One glutamate, set in a helix, stands out at this site on the universal stress protein from an unclassified Natronomonas: several side chains of the starting 82-residue minibinder converge on it. All structures and outcomes here are computed, with designs judged by their predicted interfaces and never by experiment.

Target sequence: MQYDSVLIATDGSEQATDAASHACDLARRHDATLHAVFAMDTENPDLGDAVETDAIRAELEEHGETALEAVAEVAAAHDVELETTLLEGEPFDAVLTYVEENDVSVIVVGRRGRSENLRVLLGSTADSILRHSSVPVFVCPRTPG

Starting design: GPSSNNLYIFAAKDADGDRLLAVIRINERTGETTTRLYDKNGRLTDATAEYTVDDDDHIDATFYDDDGDEIFSATAAPYRAR

Predicted complex (target, then binder):
């Protein structure tokens, strides 16, 4: 199986950064481009009316840029070609749309915990990606710390 | 890990019932923080914050105006894409 492109979705967490290392290793082995995306969750109900302000959008954009810079540092350390993109909207839908539009070959996600409940283990976005992806999805174990 | 950066978002109300947006950013490696409070018109204020973070990265924060009076207190989990 040859992967021409690998995607990692990051939220800036340590778990996402650990998964980025695995994604970089996979991309390097296949001479693939790494796609790193951050989805600005503008439909998150926890944000309430604040989602409609320029302020919250700017804060999410700044956070996403920081998260993508963390992946860029990992990619540079692995000599992997990287494309970064900020996405907007429902996270799993935005990620899967990107995968389809950019002919992404494989998705890499990290684990958040050790629960038998998949949503607790992965978070709701990664769980939805696993259920709806048309391409292979690699779930990376947590790095013990 | 070396690159963790937590964002905490607070939607609160002032004494007049007007909505406020506040954020705290914490770089886990350096301990560096950023605190911002936006007023009802979306303008950045001179507010400051004091906070504690637990082992699950949940935050308990209190925001103060430039006179040192409490504006609000709240708890939050780190922002994550759902």
């Amino acid at each position: 199986m040859q992967y021409d492109s690998v995607l990692i979705a990051t939220d800036g967490s340590e778990q996402a950064t650990d998964a980025a290392s695995h994604a970089c290793d996979l991309a390097r082995r296949h001479d693939a481009t790494l796609h790193a995306v951050f989805a600005m969750d503008t439909e998150n109900p926890d944000l309430g009316d604040a989602v409609e302000t320029d302020a919250i959008r700017a804060e999410l954009e700044e956070h996403g840029e920081t998260a993508l810079e963390a992946v860029a540092e990992v990619a540079a350390a692995h000599d992997v070609e990287l494309e970064t993109t900020l996405l907007e909207g429902e996270p799993f839908d935005a990620v899967l749309t990107y995968v389809e539009e950019n002919d992404v070959s494989v998705i890499v996600v990290g684990r958040r915990g050790r629960s038998e409940n998949l949503r607790v283990l992965l978070g709701s976005t990664a769980d939805s990606i696993l259920r709806h992806s048309s391409v292979p999805v690699f779930v990376c174990p947590r790095t013990p710390g | 890990g070396p690159s963790s950066n937590n964002l905490y978002i607070f939607a609160a109300k002032d004494a007049d019932g007007d909505r406020l947006l506040a954020v705290i950013r914490i770089n886990e490696r350096t301990g560096e923080t950023t605190t911002r409070l936006y007023d009802k018109n979306g303008r950045l204020t001179d507010a400051t914050a004091e906070y504690t973070v637990d082992d699950d990265d949940h935050i308990d924060a209190t925001f103060y105006d430039d006179d040192g009076d409490e504006i609000f207190s709240a708890t939050a989990a780190p922002y994550r894409a759902r």

That glutamate is target E59. Binder R25 and R36 form salt bridges with it and with target E62, while binder Y38 donates a hydrogen bond. Binder L7, I9 and L21 cover nearby helical surface, and the binder's C-terminal tail reaches toward target D11, P91 and T125. Substitutions are always in the binder, and each trial is compared with the working design, the best so far.

## Trial 1

N5->Y + Y38->N performs on a par with the starting design in silico. In strand 1, Y5 rests on target T66 and makes a backbone hydrogen bond with target G12. In strand 3, the short N38 gives up the tyrosine's contacts with target A55 and E59. The pose shifts, and gain and loss may cancel.

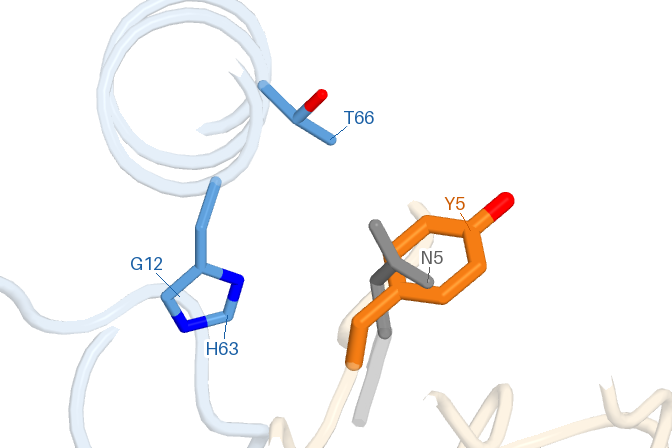
N5->Y near target G12, H63 and T66, with the old side chain gray, the new one orange and target residues blue. The close-ups each come from a single predicted structure, whose polar contacts are dashed; the description keeps to bonds found in a majority of the models.

## Trial 2

A11->S + A81->M outperforms the starting design by a wide margin in silico. In the tail, A81 meets only target P91, whereas M81 also reaches target A9, D11 and T125, and its backbone hydrogen-bonds to target D11 and R112. S11 merely grazes target L47 to D49. The long, flexible methionine filling a recess is the likelier cause, though it is not tested alone. Both substitutions enter the working design.

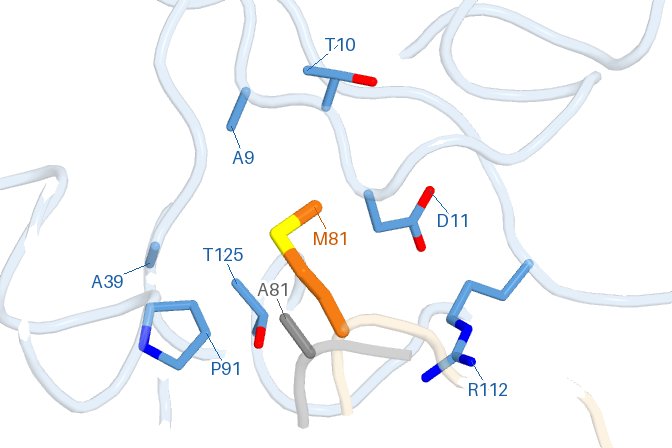
A81->M among target A9, D11, P91, R112 and T125.

## Trial 3

R29->K + R80->H underperforms in silico. Loop residue K29 keeps the positive charge but loses the arginine's salt bridge with target E73. H80 stays against target R112 but leaves target S13. Either loss could outweigh relief from having two arginines close together.

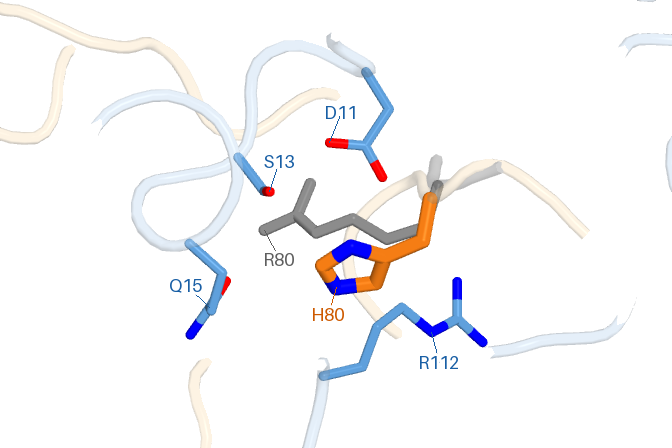
R80->H beside target D11, S13, Q15 and R112.

## Trial 4

R19->Q + L21->F + R80->Q underperforms heavily. In strand 2, Q19 loses touch with target D49, and the bulkier F21 trades target A55 for D49, A50 and T53. Q80 abandons target S13 and R112, and the neighboring M81 loses its hydrogen bond to target R112, suggesting a loosened tail.

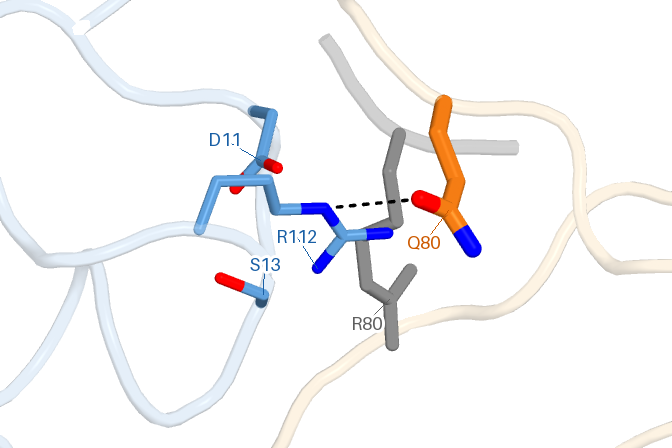
R80->Q near target D11, S13 and R112.

## Trial 5

With I9->L + R29->D, the design underperforms. L9 meets target L47 just as the isoleucine does. D29 loses the salt bridge with target E73, as expected when an acid replaces a base. The pose also shifts, so the cost cannot be pinned on that pair.

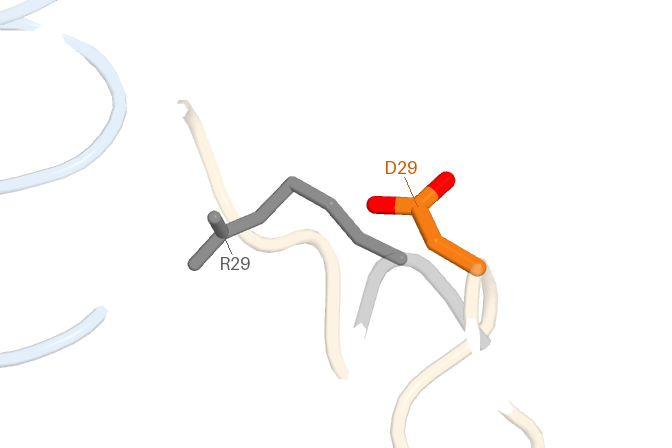
R29->D, with the old binder laid onto the new pose and no target residue close enough to draw.

## Trial 6

N5->Q + N27->D + M81->L underperforms the working design. Q5 preserves the contacts with target G12 and T66, while D27 loses a faint touch on target T66. L81 occupies the methionine's recess but lacks its backbone hydrogen bond to target R112. Leucine's branching may fit less well, or the added acid may suit this acidic target poorly.

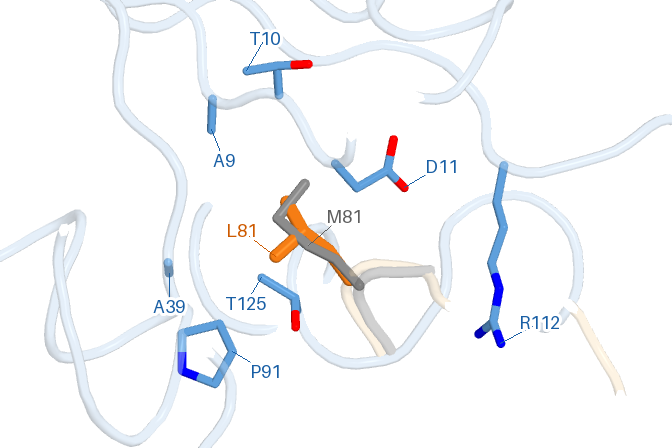
M81->L among target A9, D11, P91, R112 and T125.

## Trial 7

G1->Q + M81->V + R82->M also underperforms in silico. Position 1 stays free of the target. The shorter V81 no longer reaches target A9, and M82 turns toward target A9, V109 and I129, giving up the arginine's salt bridge with target D46 and backbone bonds with target S124 and T125. New nonpolar contact apparently fails to replace those polar anchors.

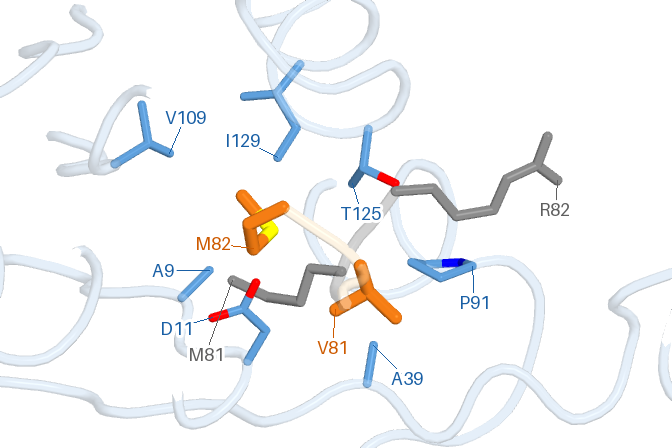
M81->V + R82->M near target A9, D11, V109, T125 and I129, with the old binder laid onto the new pose.

## Trial 8

The pair G1->A + Y38->F underperforms. A1 makes no lasting contact. F38 keeps target A55 but, without a hydroxyl, loses its hold on target E59. That bond is an incomplete explanation, since trial 1 loses it without a net penalty, albeit in a shifted pose.

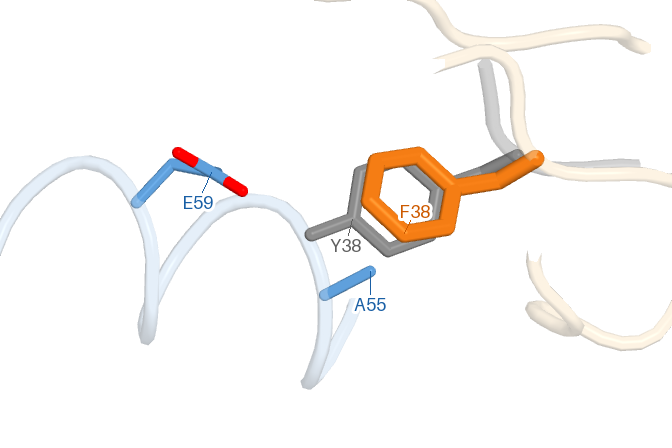
Y38->F beside target A55 and E59.

## Trial 9

L21->R + N27->S underperforms in silico. R21 gains a salt bridge with target D49 but leaves target A55, and S27 loses a marginal contact with target T66. Binder R25 also parts from target E62. A charged side chain may be a poor match for the nonpolar patch at target A55 and I56.

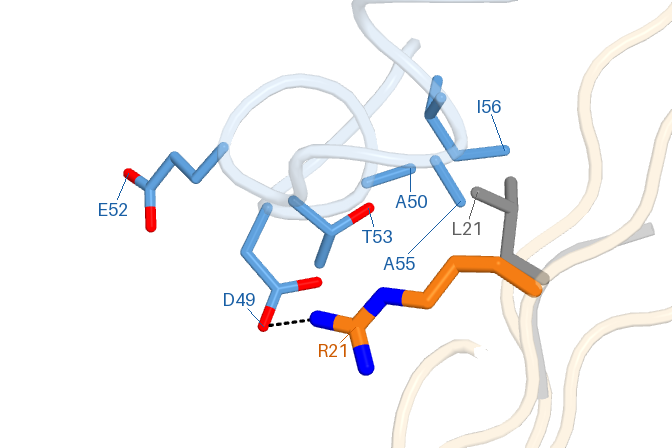
L21->R near target D49, A50, A55 and I56.

## Trial 10

S4->V + N5->R leaves performance essentially unchanged. Like the serine, V4 only skims the target around G12 and E14. R5 keeps target T66 but loses the backbone bond to target G12. The bridge from binder R29 to target E73 disappears while binder P2 settles on that helix, so the bridge appears replaceable.

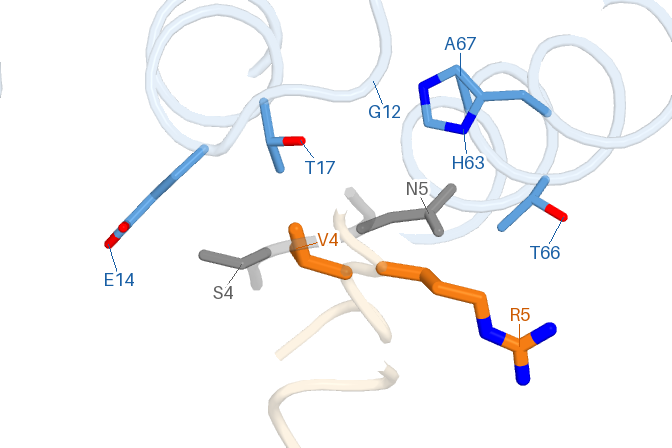
S4->V + N5->R near target G12, E14, T17 and T66.

## Trial 11

R25->Q + D56->E + Y79->Q underperforms severely, and the binder can no longer be placed reliably. The substitutions remove the charge that pairs with target E59 and E62, lengthen a loop acid paired with target R114, and delete the ring lying against target F38, L47, L60 and H63. Their shares cannot be separated.

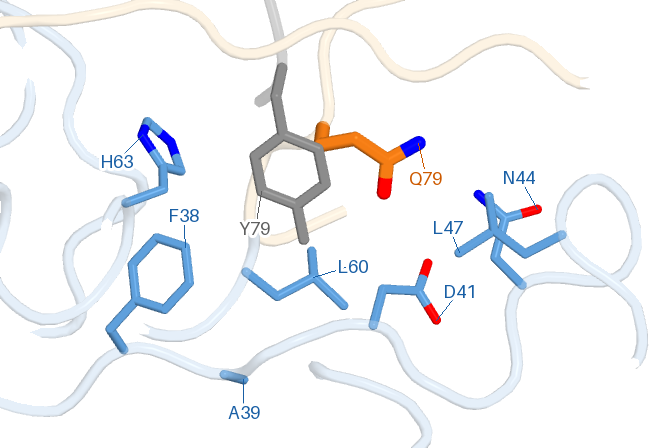
Y79->Q with target F38, L47, L60 and H63.

## Trial 12

For R25->Y + R36->E + R82->F, the outcome is again severe underperformance, with no dependable binding geometry. Both arginines serving target E59 and E62 are gone, and one becomes an acid that would probably repel them. F82 also cannot form the terminal arginine's salt bridge with target D46.

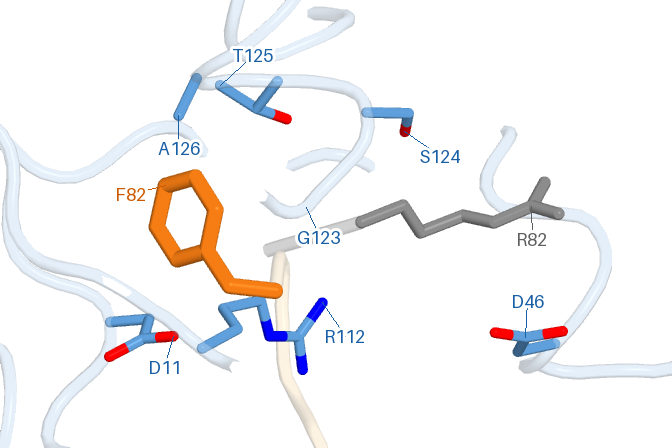
R82->F near target D46, S124 and T125, with the variant laid onto the earlier design's pose.

## Trial 13

S3->K + R19->Q roughly matches the working design. K3 stays at the margin, near target E14 and T17, and Q19 exchanges target D49 for V51. This tolerance suggests that the drop in trial 4 owes more to F21 or Q80.

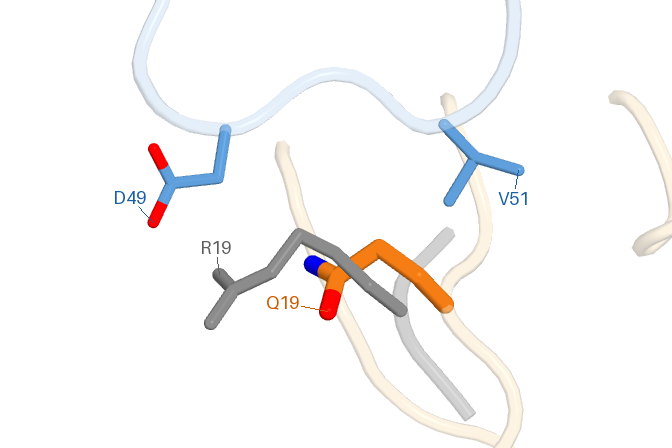
R19->Q beside target D49 and V51.

## Trial 14

L7->T + Y79->R + R80->E underperforms by a wide margin and yields no trustworthy complex. The substitutions shrink the leucine lying on target H63, put a charge in place of the ring on target F38 and L60, and reverse the charge beside target R112. As in trial 11, losing Y79 is a plausible but unisolated cause.

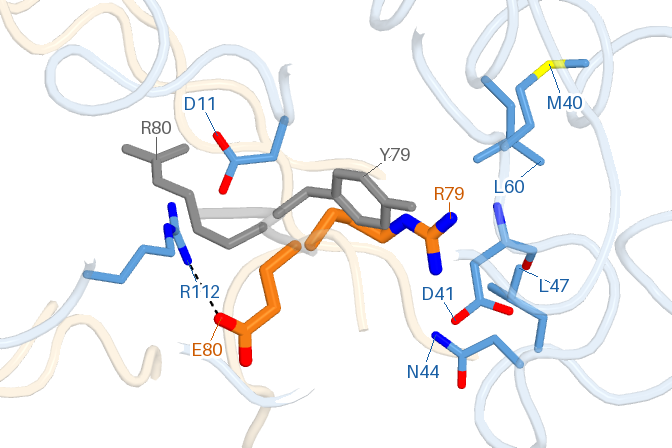
Y79->R + R80->E near target D11, L47, L60 and R112.

## Trial 15

L21->F + R25->H + M81->H underperforms in silico. F21 again loses target A55. H25 offers a hydrogen bond to target E59 in place of salt bridges to both glutamates. H81 bonds to the backbone of target A39 but loses target A9 and the bonds to target D11 and R112. Each ring may fit less well than the flexible chain it replaces.

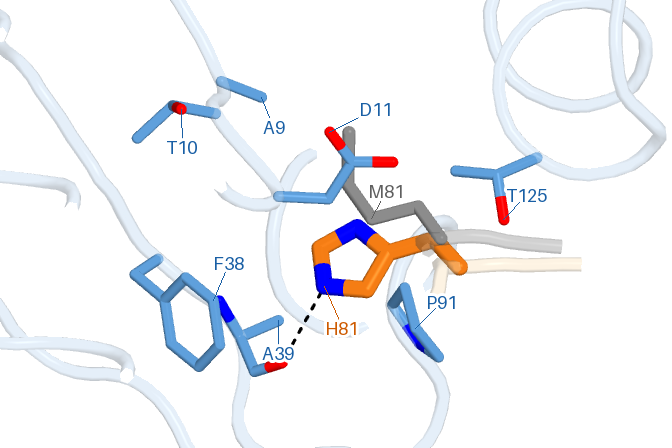
M81->H among target A9, D11, A39, P91 and T125.

## Trial 16

S3->V + S4->I + N5->Q outperforms the working design in silico. Where S4 only brushes the target, I4 lies against target E14 and T17. V3 sits loosely by target T66, A70 and E73, Q5 keeps target T66, and binder P2 gains target A70. A more nonpolar N-terminus probably covers these helices better, despite losing the bond to target G12 and the bridge to target E73. All three substitutions are carried forward.

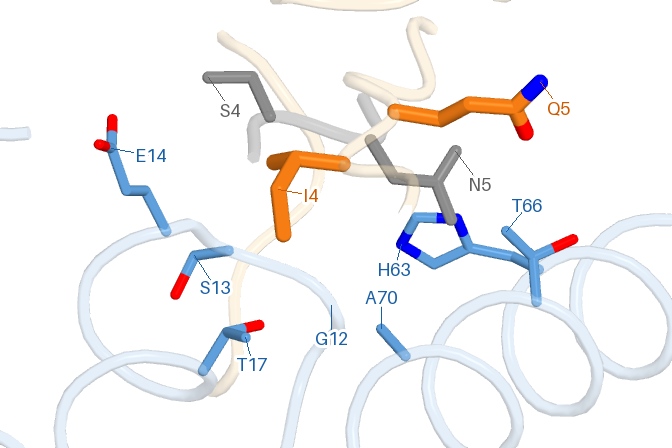
S4->I + N5->Q near target G12, E14, T17 and T66.

## Trial 17

L21->M + E28->W makes no appreciable difference. M21 retains target A55 and I56 and adds V51, consistent with a patch that accepts aliphatic chains. W28 removes a negative charge near target E14 but finds no stable partner. Neither substitution is kept.

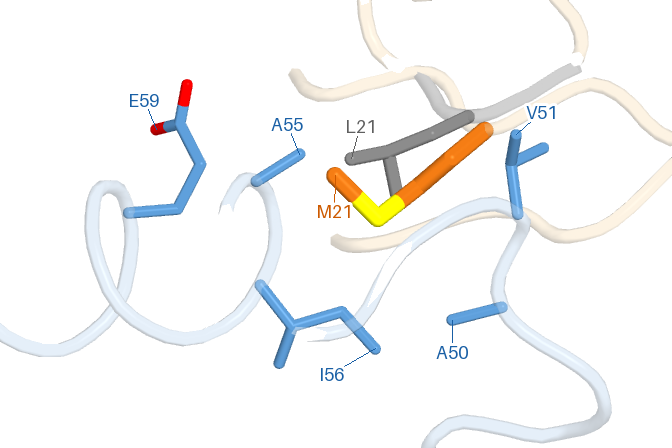
L21->M beside target V51, A55 and I56.

## Final design

The best design overall is that of trial 16, carrying S3->V + S4->I + N5->Q + A11->S + A81->M. It far outperforms the start in silico, and its interface is predicted with confidence.

Final sequence: GPVIQNLYIFSAKDADGDRLLAVIRINERTGETTTRLYDKNGRLTDATAEYTVDDDDHIDATFYDDDGDEIFSATAAPYRMR

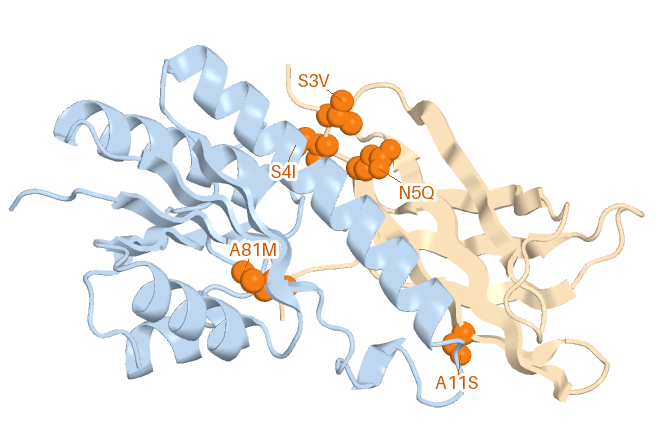
The final complex, with the target pale blue, the binder pale orange and side chains that differ from the start as orange spheres.

The predictions favor a binder that meets target E59 and E62 with arginines at positions 25 and 36, supported by Y38. They favor an anchored tail: an aromatic ring at 79 against target F38, L60 and H63, methionine at 81 between target D11, P91 and T125, and arginines at 80 and 82, the last pairing with nearby acids while its backbone bonds to target S124. Aliphatic side chains suit positions 7, 9 and 21, facing target H63, L47, A55 and I56, as does isoleucine at 4 against target T17. Positions 5 and 19 appear permissive, and the bridge to target E73 dispensable.

Because every trial combines substitutions, these preferences remain inferences. The predictions argue against removing or reversing the charges facing the central glutamates, replacing Y79 with a polar chain, swapping M81 for a branched or ring side chain, and placing phenylalanine or arginine at 21.